Interviewer: The target is a MADF domain-containing protein from Cucujiformia, a group of beetles, and the sequence may cover just one domain.

Target sequence: MSFLFTEKLIELVKKYPILYDLGNPDYKNIRKRDKIWDQIGAELNESGEEVKKRWKNLRDSYAKYLKCIKTKTGQSAKKNYSKWQWASLMEPFKPFLAFAKTDSNITGQWSC

Starting minibinder, 84 residues: SEDEDYALIESINDSFFDLLVSRISRIRARNAAVAASSGSEEVNAAEAKAIEQDNGLDNRFEDFTDMLSKLQNEVDERKARRAQ

In silico complex, binder last:
């Protein structure tokens, strides 16, 4: 929610490639990923499930932002980049987010 | 047994992960080929389509691993009750 919370969440996720890098040998390890989410949650005074949900929302928003700027050119793409306040902080994740989904094209408004 | 259940869950997860990696690799190779051979509008349309396809795969994988996590927790609870 707050700028500081979201900034800290992004920096914490960056520390753990298991959460975003398919090349990580433990990427598919469900228990290890859940344990790391619990650790991040403890640092942010939230549950592991809540921080995982917030990260998923950030990742999905960034994928939507990237899709938006790829289907537009010039001034509009530049304006959209600057309008989404987390784009610069999320940029290091761009090589790993080629498949992050947005919910705009499905009935996900009640599942989000 | 719980050990058989854990092995089955791991086997299913491994199979789905392998399919995810294979599909992403093919999508990335296609995107690289399109970028090398196309004009800017065709490149942008191909990239937007690839983002859409990749986005669907990631969400399906996450939904699947969430389901497997719940199954692991159920097996853990069964094992814990027996080990008292």

What is the site like?

Designer: It spans helices and loops, mixing many lysines and arginines with some acidic and hydrophobic residues. Two binder helices lie against it. All structures and outcomes here are computed, not measured.

Interviewer: Would D76→W, in the binder's second helix, compromise its hold?

Designer: Yes, the predicted hold is far weaker. D76 forms a salt bridge with target R31, and with tryptophan the binder has no reliable placement. Losing the charge pair is a plausible cause.

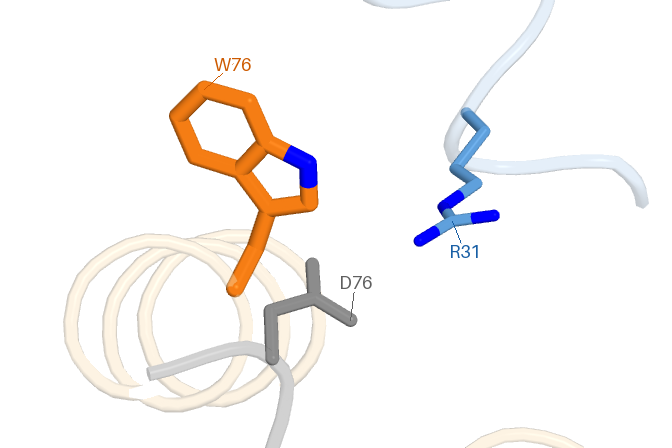
D76→W beside target R31, with the old side chain gray, the new one orange and the target's residues blue. Throughout, dashed lines are the polar contacts of just the one model drawn; the discussion ignores those that don't recur across predictions.

Interviewer: I need something at least as good as the start. Does S69→M clear that bar?

Designer: No, it is predicted to fall far short. S69, on the second helix, hydrogen-bonds to target D34. Methionine is bulkier and lacks the hydroxyl, which may explain why no convincing complex emerges.

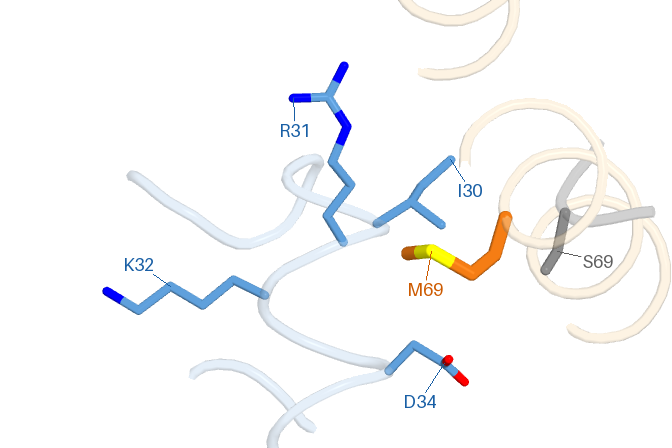
S69→M with target I30, R31, K32 and D34.

Interviewer: What would you expect from E62→K with T65→I, on that same helix?

Designer: Expect much weaker binding. E62 pairs with target R59, while T65 only grazes target I30. The variant's placement is uncertain. Lysine facing arginine suggests repulsion, but the two mutations aren't separated.

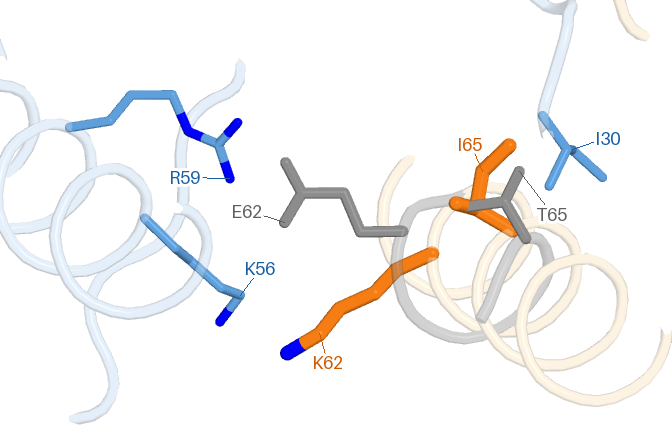
E62→K and T65→I laid onto the earlier pose, with target I30, K56 and R59.

Interviewer: Would the binder do better or worse after N31→V and E62→D?

Designer: Far better, by prediction, so this becomes the working design. Position 31, in the first helix, has no steady target contact before or after. The shorter acid at 62 keeps the salt bridge to target R59. Binder D14 and I24 lose packing against target K28 and L22, respectively. These contacts don't explain the gain, and neither mutation can take sole credit.

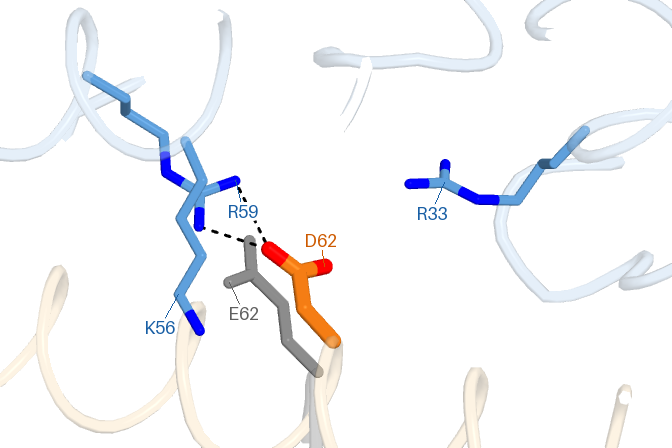
E62→D with target R33, K56 and R59.

Interviewer: Does adding F17→L and F61→E hurt binding?

Designer: Yes, predicted binding suffers badly, with no dependable pose. First-helix F17 rests against target L22, Y27 and K28, and second-helix F61 also meets Y27. That loop probably suits broad aromatic surfaces better than a smaller leucine and a charged glutamate.

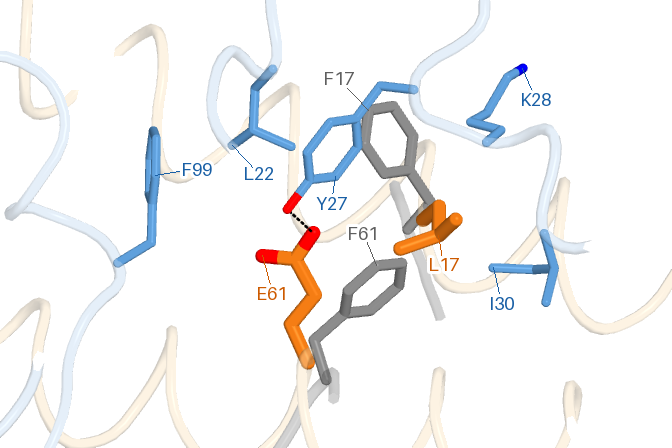
F17→L and F61→E with target L22, Y27, K28, I30 and F99.

Interviewer: Would D14→Y with N55→H loosen the hold?

Designer: Yes, severely, in the prediction. First-helix D14 forms a salt bridge with target K28, while second-helix N55 hydrogen-bonds to target D60 and touches A63. The variant can't be placed reliably. Either the lost charge or the added bulk could be responsible.

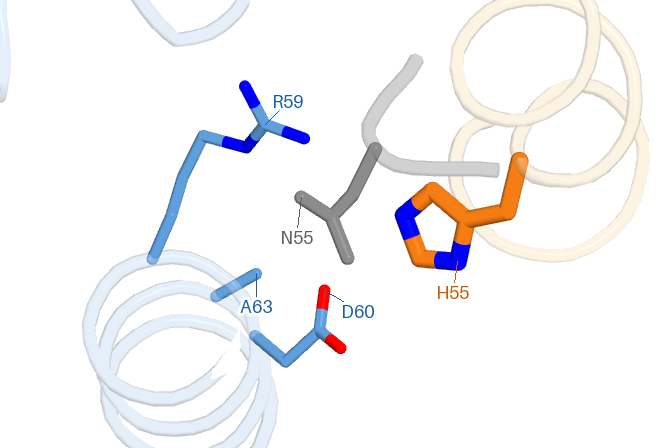
N55→H laid onto the earlier pose, with target R59, D60 and A63.

Interviewer: Does A48→D with N55→S at least match the working design?

Designer: No, it is computed to be far worse. Second-helix A48 sits against target K67 and T71, whereas aspartate pairs with K70. Serine at 55 leaves target D60 and A63 and merely brushes F99, A100 and K101. Binder E47, I51 and E52 also lose contacts, suggesting that the new salt bridge comes with a poorer fit along the helix.

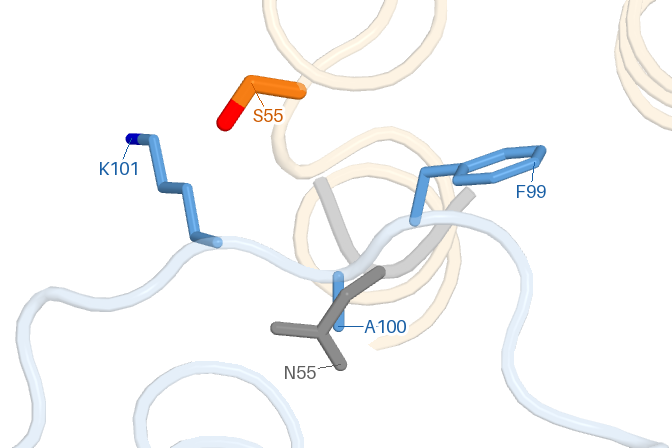
N55→S with target F99, A100 and K101, the old binder laid onto the new pose.

Interviewer: What should I expect from R28→E with I51→V?

Designer: Expect a much weaker hold. First-helix R28 lies against target A98 and hydrogen-bonds to its backbone; glutamate touches F99 instead. Second-helix I51 nestles against target A63, L66 and F99, while valine meets T102, and binder E47 loses its packing with target K70. Giving up the hydrophobic patch or the backbone bond could account for it.

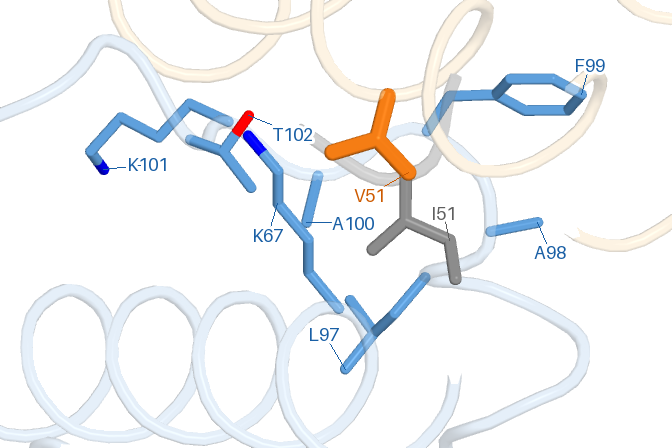
I51→V with target K67 and the stretch from L97 to T102.

Interviewer: Better or worse after R28→W and N55→W?

Designer: Much worse, according to the prediction, and no trustworthy pose remains. Large rings replace the side chains that hydrogen-bond to target A98 and D60, so crowding and lost polar contacts are both possible.

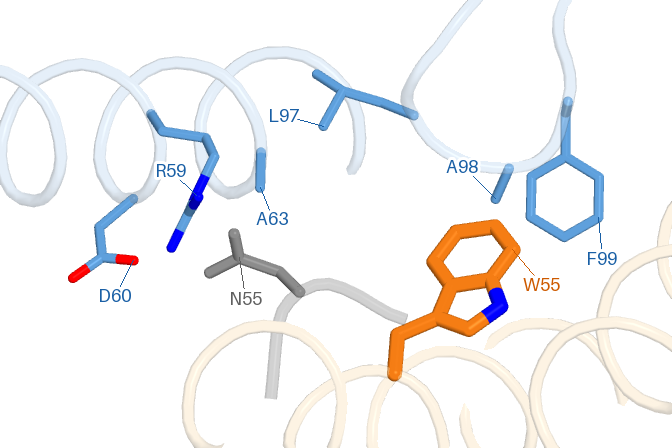
N55→W laid onto the earlier pose, with target R59, D60, A63 and L97 to F99.

Interviewer: Does Q72→L hurt binding?

Designer: No, it is predicted to help, and it joins the working design. Both side chains reach from the second helix to target I30 and R31. Leucine probably better suits the isoleucine and the hydrocarbon part of the arginine. Binder L20 also picks up contact with target L22.

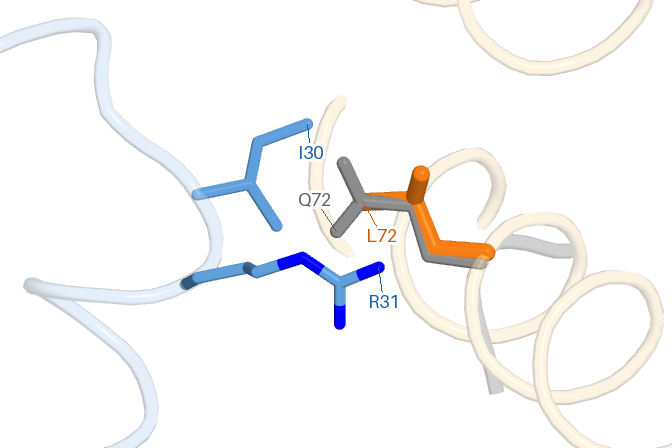
Q72→L with target I30 and R31.

Interviewer: Would N13→D compromise the hold?

Designer: Yes, the modelled hold is far weaker, with no clear placement. First-helix N13 touches target I30 and hydrogen-bonds to the backbone of K28. Aspartate is nearly the same size but lacks the amide's hydrogen-bond donor, which that backbone probably needs.

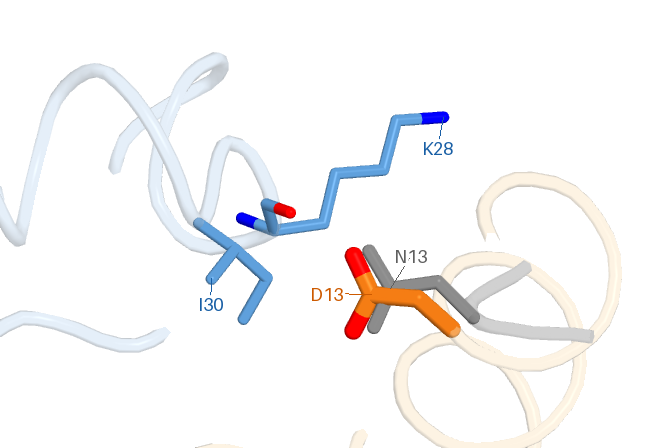
N13→D with target K28 and I30.

Interviewer: Is N55→D at least as good as the working design?

Designer: No, it falls short in the prediction. Asparagine bonds to target D60 and touches A63, while aspartate keeps no steady contact. Binder A48 and I51 also come away from target K67 and A63, respectively. Repulsion from D60 is a reasonable inference.

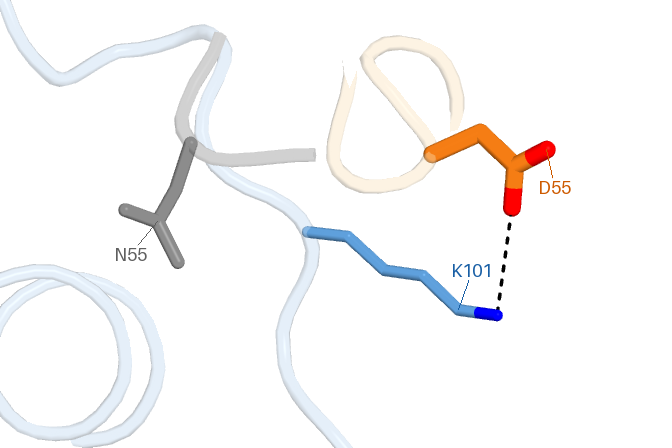
N55→D with target K101, the old binder laid onto the new pose.

Interviewer: What would you expect from D76→W on the current working design?

Designer: Expect far weaker binding here too. Tryptophan does lie against target R31, but the salt bridge is gone. Binder Y6, D14 and N44 gain contacts with target R31, K28 and K70, respectively, without compensating. Both designs with this mutation point to the value of an acid here.

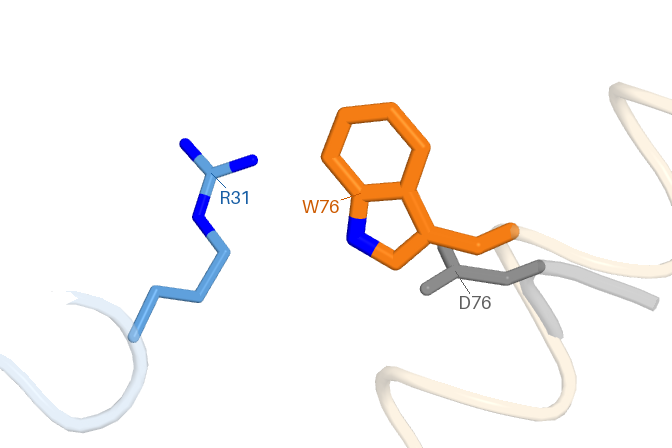
D76→W with target R31.

Interviewer: Would binding be better or worse after N13→E and D63→S?

Designer: Far worse, as modelled. Glutamate at 13 still touches target I30 but loses the bond to the K28 backbone, consistent with needing a donor. Second-helix D63 pairs with target K56, whereas serine finds no steady partner. Binder L20 and F61 lose some packing, and D62 loses a salt bridge to target R33. Either mutation could contribute.

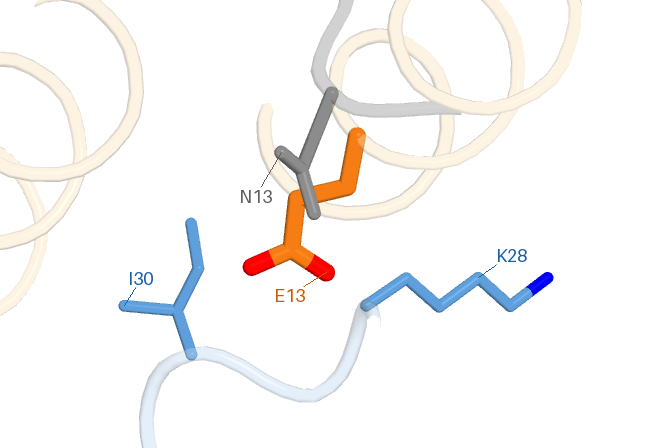
N13→E with target K28 and I30.

Interviewer: Does D58→L hurt binding?

Designer: No, predicted binding improves, and the mutation is carried forward. D58, on the second helix, only skims target Y27 and R59. Leucine settles against target L22 and R59, so nonpolar packing seems more useful here than charge, even beside an arginine.

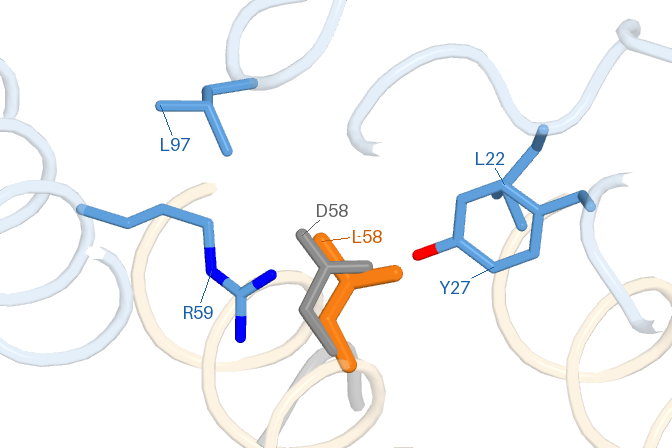
D58→L with target L22, Y27, R59 and L97.

Interviewer: Would R28→E with N55→H compromise the hold?

Designer: Unlikely; the predicted hold stays about the same, and the working design is left unchanged. By now R28 rests against target F99, as does glutamate. N55 bonds to target R59 and D60; histidine keeps the D60 bond and the A63 contact but not the R59 bond, and binder L58 also loses R59. This tolerance casts suspicion on D14→Y and I51→V in the earlier pairs, though the surrounding sequence differs.

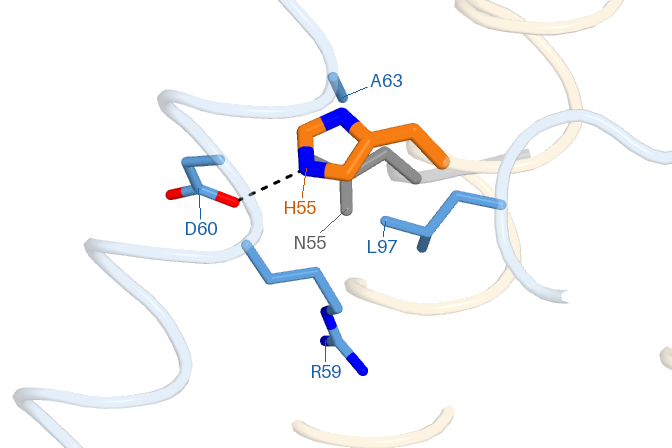
N55→H with target R59, D60, A63 and L97.

Interviewer: Which design is best overall?

Designer: The one carrying N31→V, D58→L, E62→D and Q72→L. It is predicted to bind far better than the start, with a confidently modelled interface in which V31 now touches target F99.

Final sequence: SEDEDYALIESINDSFFDLLVSRISRIRARVAAVAASSGSEEVNAAEAKAIEQDNGLLNRFDDFTDMLSKLLNEVDERKARRAQ

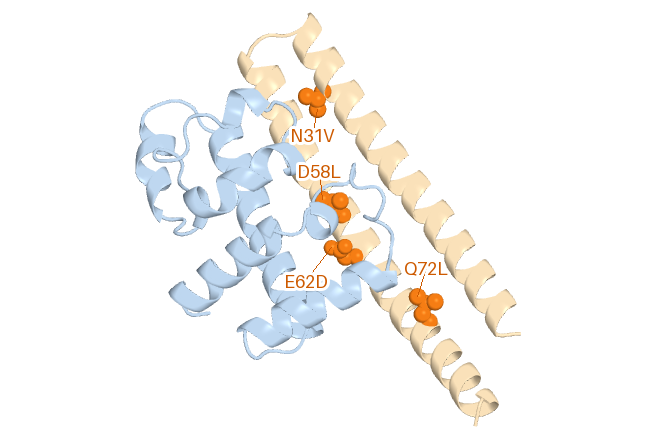
The whole final complex, with the target pale blue, the binder pale orange and the side chains that differ from the start as orange spheres.

Interviewer: So what does this target want from a binder?

Designer: The predictions favor hydrophobic packing supported by well-placed acids. Leucine suits binder position 58, against target L22 and R59, and position 72, against target I30 and R31. The binder's aromatic F17 and F61 cover the target loop around Y27, and its I51 meets target A63 and L66, though the evidence for these comes from paired mutations.

Among the acids, binder D76 facing target R31 has the clearest support. The best design also pairs binder D14 with target K28, D62 with R33 and R59, and D63 with K56. For hydrogen bonds, the predictions favor asparagine at binder position 13 for the target's K28 backbone, serine at 69 for target D34, and asparagine or perhaps histidine at 55 for target D60.

They disfavor acids at binder positions 13 and 55, methionine at 69 and tryptophan at 76, and probably a positive charge at 62. Although the site is rich in basic residues, an acid appears useful only where it has a steady partner and leaves the neighboring contacts intact.